Q: The target is a DUF2007 domain-containing protein from Bacteroidota.

Target sequence: MNKDWEKVLTTKLPHQAALAKAKLAEQDIDAVIINKQSSAYPMFGMHEVYVPVKNAIIARLIIEHETTNS

Starting nanobody, with each chain numbered sequentially: AVQLQASGGGFVQPGGSLRLSCAASGFTFSSYTMGWFRQAPGKEREFVSAIYAVTGSTYYADSVKGRFTISRDNSKNTVYLQMNSLRAEDTATYYCAALFGVPGDLNLAELYDYWGQGTQVTVSS

Co-folded model of the target and the binder:
């Protein structure tokens, strides 16, 4: 069965994406980081973190707590 | 087609109150972080407030903290901004914005995917 992936974080900071992936791994959630260019500033990258759809709500909860507590 | 329709702006005296609404359509509203930004003539667009999709946690710019309250009603696909104790410096066009997922920085306008047309708030005696 094909796994669907969903974006849970958008950031301009690569270390923020890496921290999010590490925190998700602590909870046994697979995560991938994709570097995309911003359409408003095409010379700058944008980092997105994706997780399997089945984990998306829990992953968002984890990331929302990290963002508000930083 | 995604639409964010902001409304509720108007003319109000200092110390007054207004409630802004932003009705969303064309996306799964409960999956979006919602924010309010404003822009006064001759000034840069500035962050006002945001509300996360999952936790519902809220964040405010220092200039509005204690006076403004953001809320959302997922059953109505709507985010609100209750503005109390309004001051002349709150005069601006207020824009709602939406981002799928979580922004790494709530106050960076370029992270938000969708924008409303804005509603004018004018605070003057």
């Amino acid at each position: 069965m094909n796994k669907d992936w969903e974006k849970v974080l958008t950031t301009k900071l690569p270390h923020q994406a890496a921290l999010a992936k590490a925190k998700l791994a602590e909870q046994d959630i697979d995560a991938v980081i994709i570097n995309k260019q911003s359409s408003a500033y095409p010379m700058f990258g944008m980092h997105e973190v994706y997780v399997p759809v089945k984990n998306a709500i829990i992953a968002r909860l984890i990331i929302e707590h990290e963002t508000t507590n930083s | 087609a995604v639409q964010l329709q902001a409304s509720g702006g108007g003319f109000v005296q200092p110390g007054g109150s207004l409630r802004l609404s932003c009705a969303a359509s064309g996306f799964t509203f409960s999956s979006y972080t919602m924010g309010w930004f404003r822009q006064a003539p001759g000034k840069e667009r500035e962050f006002v407030s945001a509300i996360y999709a999952v936790t519902g946690s809220t964040y405010y710019a220092d200039s509005v903290k204690g006076r403004f309250t953001i809320s959302r009603d997922n059953s109505k696909n709507t985010v609100y901004l209750q503005m109390n104790s309004l001051r002349a410096e709150d005069t601006a066009t207020y824009y709602c914005a939406a981002l799928f997922g979580v922004p790494g920085d709530l106050n960076l306008a370029e992270l938000y995917d969708y924008w409303g047309q804005g509603t004018q708030v004018t605070v003057s005696s």

A: Every structure and outcome discussed here is a computational prediction, not a measurement.

Q: What does Ser57Arg+Val102Ile do to the binder?

A: It is expected to enhance affinity, and this design becomes the current lead. In the binder's CDR2 loop, Ser57 only grazes target Thr68, whereas the longer arginine hydrogen-bonds to and rests against target His65 and Thr68. In CDR3, Ile102 keeps valine's backbone pairing with target Val8 and Thr10 and its packing against Leu9, Ile63 and Glu64, while also reaching Arg60. The changes arrive together, so this comparison credits neither alone.

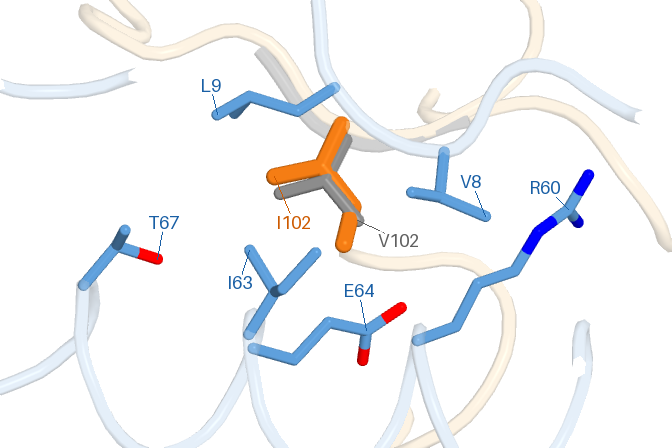
Val102Ile is shown with the old side chain in gray, the new one in orange, and target residues including Leu9, Arg60 and Ile63 in blue. Dashes in these pictures mark polar contacts in a single prediction; a bond that most other predictions lack is treated as absent in the text.

Q: How does Val54Ile+Arg57Ser compare with that lead?

A: It is predicted to bind worse, so the lead stands. In CDR2, Ile54 retains valine's contacts with the target helix at Arg60, Leu61 and Glu64, and adds packing against Glu64. Ser57 still touches target Thr68 but lacks arginine's hydrogen bonds, a loss that may outweigh anything the larger isoleucine offers.

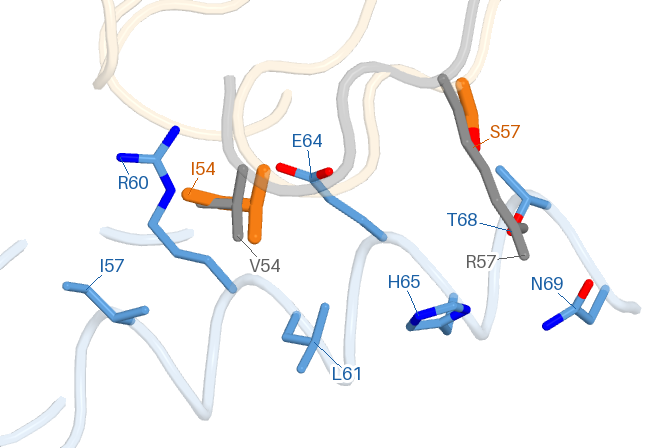
Val54Ile+Arg57Ser is shown beside target Arg60, Leu61, Glu64, His65 and Thr68.

Q: What about Tyr52Gly+Thr55Leu?

A: Predicted affinity is much lower. In the lead, both CDR2 residues lie against target Glu64, with Thr55 hydrogen-bonding to it and Tyr52 to target Thr67. Glycine removes the aromatic ring and leucine removes threonine's hydroxyl, which plausibly undermines this polar patch. The variant cannot be placed reliably on the target, so its contacts are unknown.

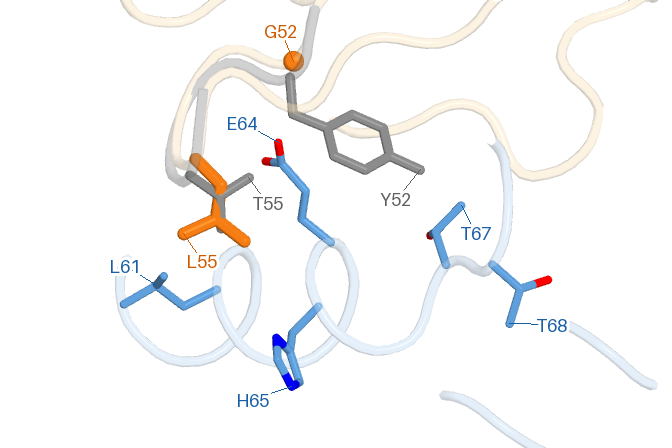
Tyr52Gly+Thr55Leu is shown with target Glu64, His65 and Thr67.

Q: And Gly104Val, in CDR3?

A: That is expected to hurt badly. The backbone of binder Gly104 hydrogen-bonds to the backbone of target Thr10 and to Gln16. With valine, no dependable binding arrangement emerges. One inference is that the loop needs glycine's small size or its unusual freedom of backbone angles.

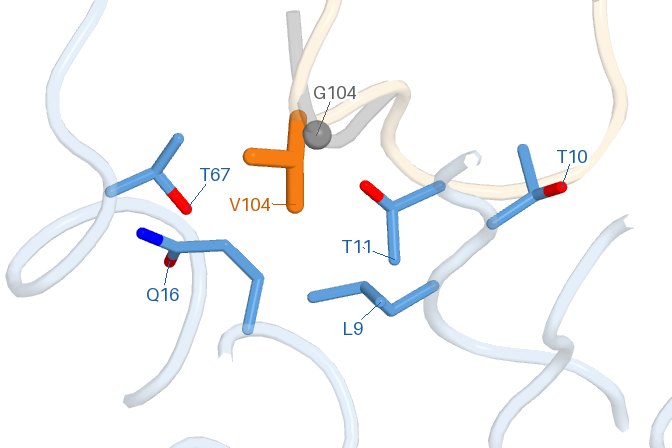
Gly104Val is shown near target Leu9, Thr10, Thr11 and Gln16.

Q: How does Tyr52Asn+Ile102Phe fare?

A: It is predicted to bind far worse. Asparagine gives up the ring that lies on target Glu64, while phenylalanine puts a bulky ring where isoleucine fits among target Leu9, Arg60, Ile63 and Glu64. Either could be responsible, and the modelled complex is too uncertain to show new contacts.

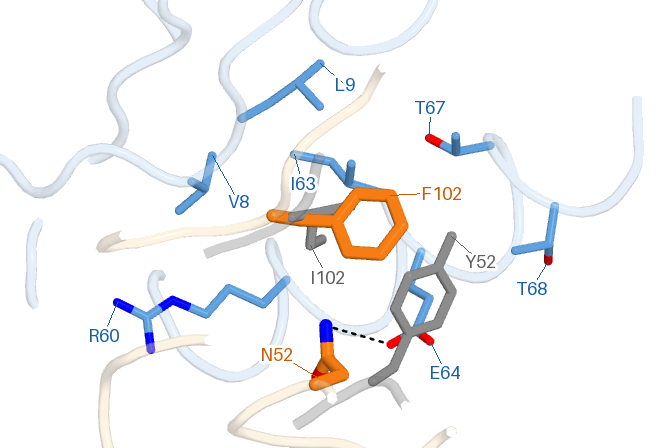
Tyr52Asn+Ile102Phe is shown with target Leu9, Ile63, Glu64 and Thr67.

Q: What happens with Arg57Ser alone?

A: Predicted affinity is lower, and the lead keeps its arginine. The hydrogen bonds and packing with target His65 and Thr68 give way to a glancing touch on Thr68. This isolates binder position 57 and suggests that serine is too short to engage that end of the target helix.

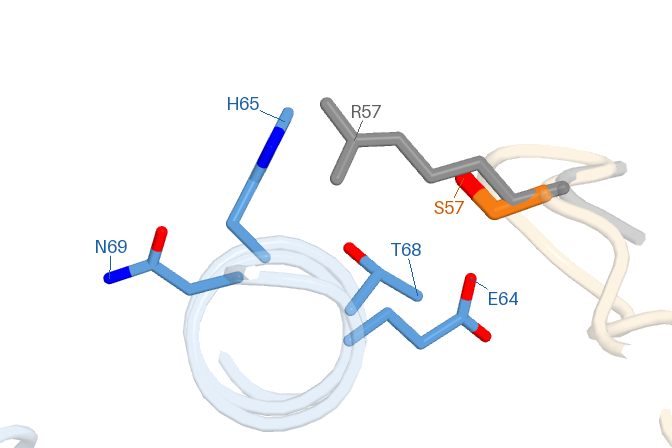
Arg57Ser is shown beside target His65, Thr68 and Asn69.

Q: What is the effect of Phe100Met?

A: The modelled interface improves, making this the current lead, with Arg57 and Ile102 carried along. In CDR3, Met100 lies against target Glu6 and Lys7 as phenylalanine does, though without the backbone hydrogen bond to Lys7. Elsewhere, binder Ala53 gains a backbone hydrogen bond to target Glu64, binder Tyr59 meets target Asn69, and Ile102 trades target Arg60 for Thr67. Binder Ser31 loses its bond to target Arg60, and Arg57 its packing against target Thr68. The flexible methionine may let the whole binder settle differently.

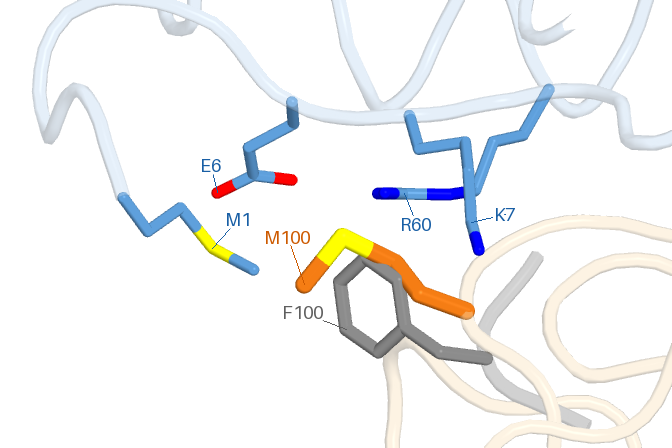
Phe100Met is shown with target Met1, Glu6, Lys7 and Arg60.

Q: Starting from there, what does Tyr52His do?

A: It is expected to reduce affinity sharply. In this lead, Tyr52 rests on target Glu64 and hydrogen-bonds to Asn69. Histidine keeps the packing and bonds to Glu64 instead, but binder Ala53, Val54 and Thr55 all lose their backbone hydrogen bonds to that glutamate. The new bond appears to come at the expense of the loop's wider grip.

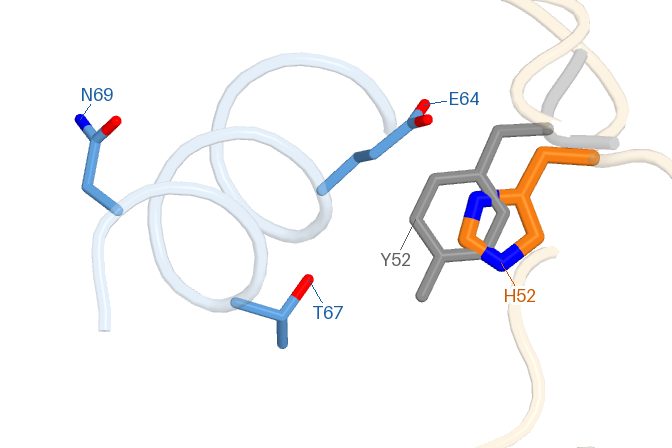
Tyr52His is shown beside target Glu64, Thr67 and Asn69.

Q: What about reversing a charge with Asp113Arg?

A: The design is predicted to bind worse. Asp113 in CDR3 forms a salt bridge with target Lys7, whereas arginine, positive like the lysine, finds no stable partner. Binder Thr55 also loses its packing against target His65, and binder Leu111 against target Thr10. The missing charge pair is the simplest explanation.

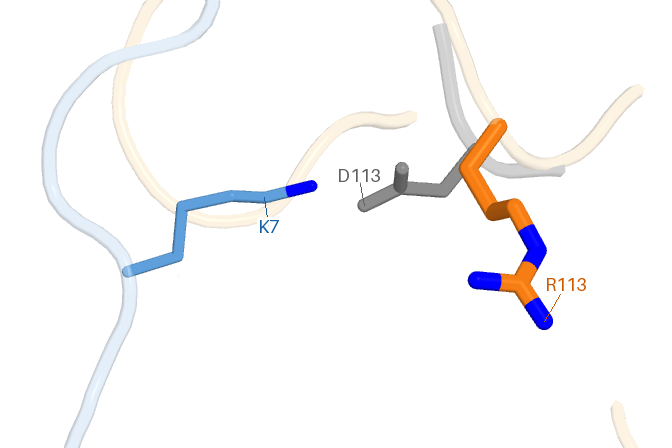
Asp113Arg is shown with target Lys7.

Q: How does Ser31Leu+Leu111Asp turn out?

A: The modelled interface deteriorates greatly. In CDR1, Ser31 only brushes target Glu6 and Arg60, while leucine gains packing and a backbone hydrogen bond with Arg60. In CDR3, Leu111 sits against target Thr10, Lys12 and Met46. Aspartate loses the Lys12 contact, and binder Glu110 stops packing there too. A charge beside the nonpolar Met46 may be costly, but the two changes cannot be separated.

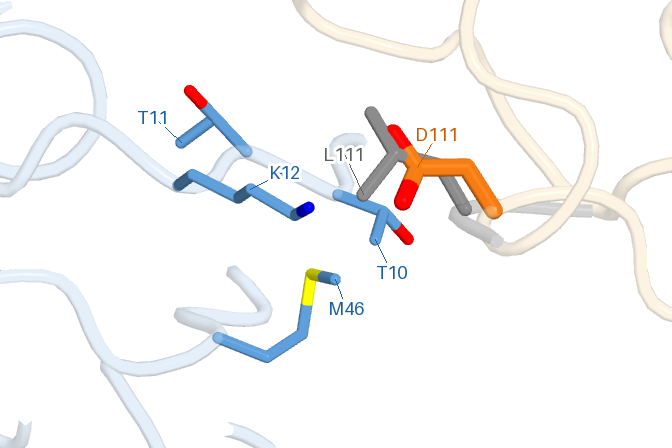
Leu111Asp is shown among target Thr10, Thr11, Lys12 and Met46.

Q: And Met100Tyr?

A: Predicted affinity is lower, so methionine stays. Tyrosine keeps the packing against target Glu6 and Lys7, adding a hydrogen bond to Glu6 and a backbone one to Lys7. Binder Ser31 and Ile102 regain target Arg60, but the binder loses Ala53's bond to target Glu64, Thr55's contact with His65 and Ile102's with Thr67. This resembles the phenylalanine arrangement, suggesting that an aromatic ring here seats the binder less favorably.

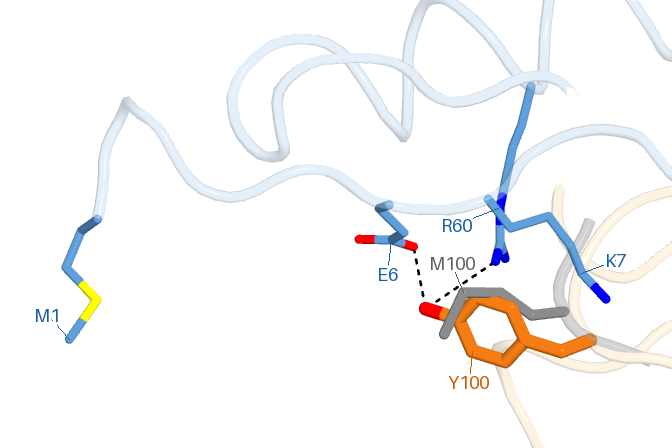
Met100Tyr is shown near target Glu6, Lys7 and Arg60.

Q: What comes of Tyr52Asn+Ile102Asn?

A: It is expected to hurt severely. The binder gives up both the ring against target Glu64 and the hydrophobic side chain against target Leu9 and Ile63, where a polar amide is probably a poor match. There is no trustworthy model of the resulting contacts, and neither change can take the blame alone.

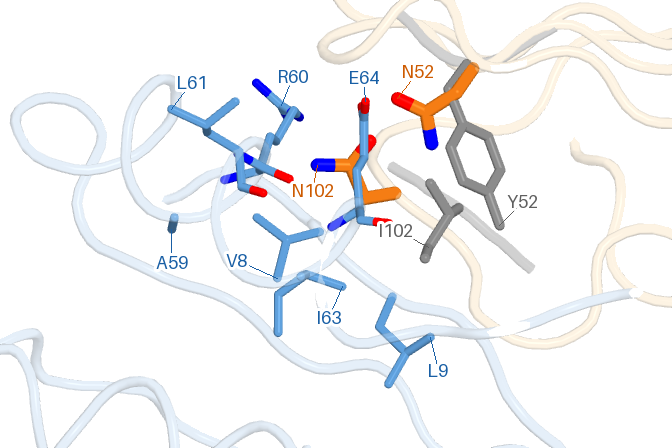
Tyr52Asn+Ile102Asn is overlaid on the earlier design's pose, with target Leu9, Arg60, Ile63 and Glu64.

Q: What does Ser31Arg do?

A: Predicted affinity is about the same, and the lead keeps serine. In place of serine's faint contacts, arginine forms a salt bridge with target Glu6, lies against Glu6 and Ile57, and makes a backbone hydrogen bond to Arg60. Meanwhile, binder Ala53 loses its bond to target Glu64, which may offset those gains.

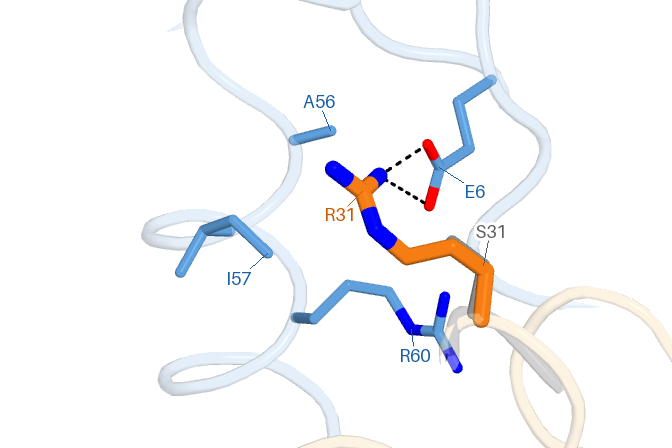
Ser31Arg is shown with target Glu6, Ile57 and Arg60.

Q: How about Pro103Gln, in CDR3?

A: It is predicted to bind much worse. Proline only skims target Leu9, Thr10 and Asn69, and glutamine actually packs against Thr10, so the contacts do not explain the result. Proline's rigid ring may hold the loop in shape for the backbone pairing on either side.

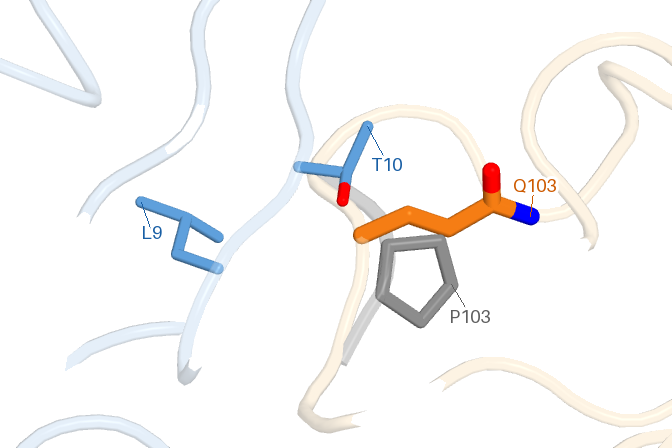
Pro103Gln is shown beside target Leu9 and Thr10.

Q: What is the prediction for Gly104Phe?

A: The modelled interface deteriorates markedly. Phenylalanine preserves glycine's backbone pairing with target Thr10 and adds packing against Leu9, Thr11, Gln16 and Thr67, so contacts alone would mislead. Together with the valine result, this suggests that accommodating a bulky side chain strains the loop or its fit.

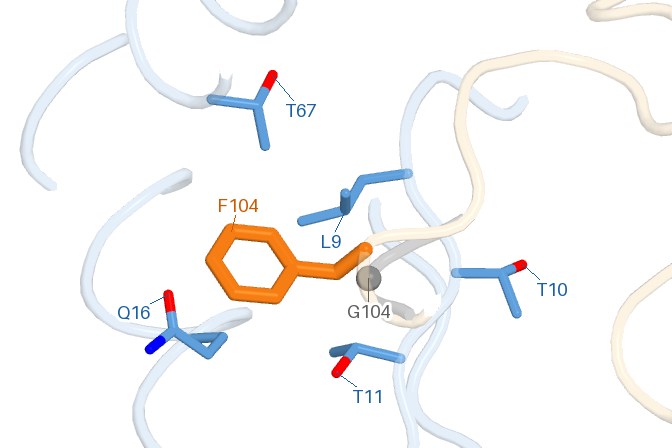
Gly104Phe is shown among target Leu9, Thr10, Thr11, Gln16 and Thr67.

Q: And Met100Lys+Gly104Val?

A: The pair is expected to reduce affinity greatly. Lys100 forms a salt bridge with target Glu6, but loses the packing against Lys7 and brings its positive charge near target Arg60. Val104 keeps the backbone bond to target Thr10 and touches Leu9, Thr11 and Gln16, while binder Leu108 replaces Leu111 against target Lys12. Valine alone is very unfavorable in an earlier lead, so lysine's share is unclear.

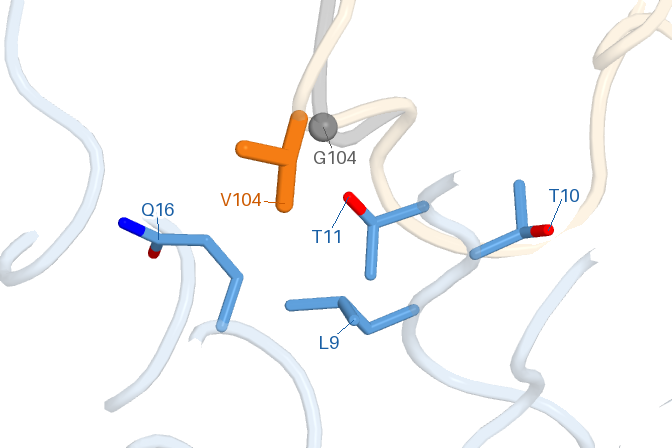
Gly104Val is shown with target Leu9, Thr10, Thr11 and Gln16.

Q: What happens with Ile102Val?

A: Predicted affinity is essentially unchanged, and isoleucine stays. Valine makes the same backbone bonds to target Val8 and Thr10 and the same contacts with Leu9, Ile63, Glu64 and Thr67. Isoleucine's extra carbon seems dispensable here, consistent with Arg57 supplying the gain in the first design.

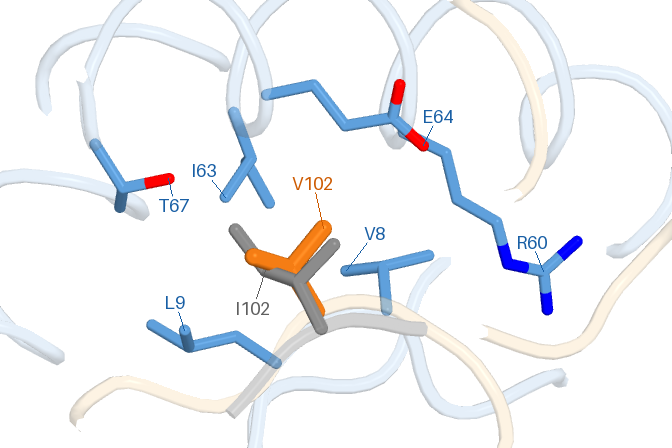
Ile102Val is shown near target Val8, Leu9, Ile63, Glu64 and Thr67.

Q: Which design is best overall?

A: The one carrying Ser57Arg+Phe100Met+Val102Ile. It is predicted to bind far better than the starting nanobody, although confidence in its modelled interface is only moderate.

Its sequence: AVQLQASGGGFVQPGGSLRLSCAASGFTFSSYTMGWFRQAPGKEREFVSAIYAVTGRTYYADSVKGRFTISRDNSKNTVYLQMNSLRAEDTATYYCAALMGIPGDLNLAELYDYWGQGTQVTVSS

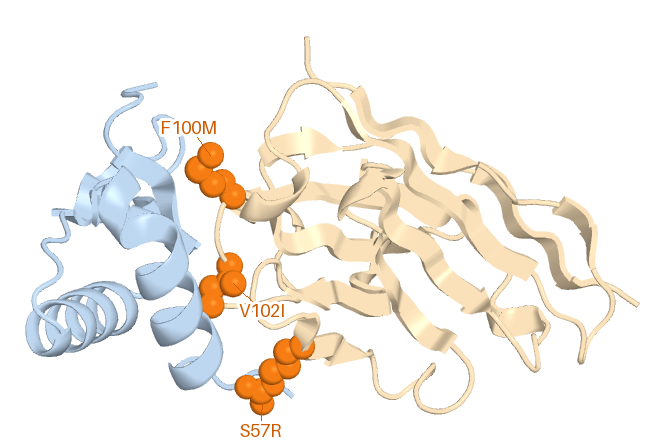
The whole complex is shown with the target in pale blue, the binder in pale orange, and the side chains changed by Ser57Arg+Phe100Met+Val102Ile as orange spheres.

Q: What does this target want from a binder?

A: The predictions favor a CDR3 whose backbone pairs with the target strand at Val8 and Thr10. That goes with a branched hydrophobic residue, isoleucine or valine, at binder position 102, followed by Pro103 and Gly104. At position 100, flexible methionine is preferred to phenylalanine or tyrosine. The binder's acidic Asp113 and Glu110 pair with target Lys7 and Lys12 respectively, and its nonpolar Leu111 covers target Met46, though of those three only Asp113 is changed in isolation.

On the target helix, the predictions favor a CDR2 that surrounds Glu64, using the ring of Tyr52 and hydrogen bonds from Ala53, Val54 and Thr55. Arginine is preferred to serine at binder position 57, although it is not among the steady contacts in the final model.

They disfavor bulk at binder position 104, glutamine for Pro103, histidine for Tyr52 and a positive charge at 113. Polar replacements at 102 and 111 and a ring at 102 are also suspect, but appear only in paired changes. Preserving the shape of CDR3 and the hold on target Glu64 seems to matter more for predicted affinity than adding contacts.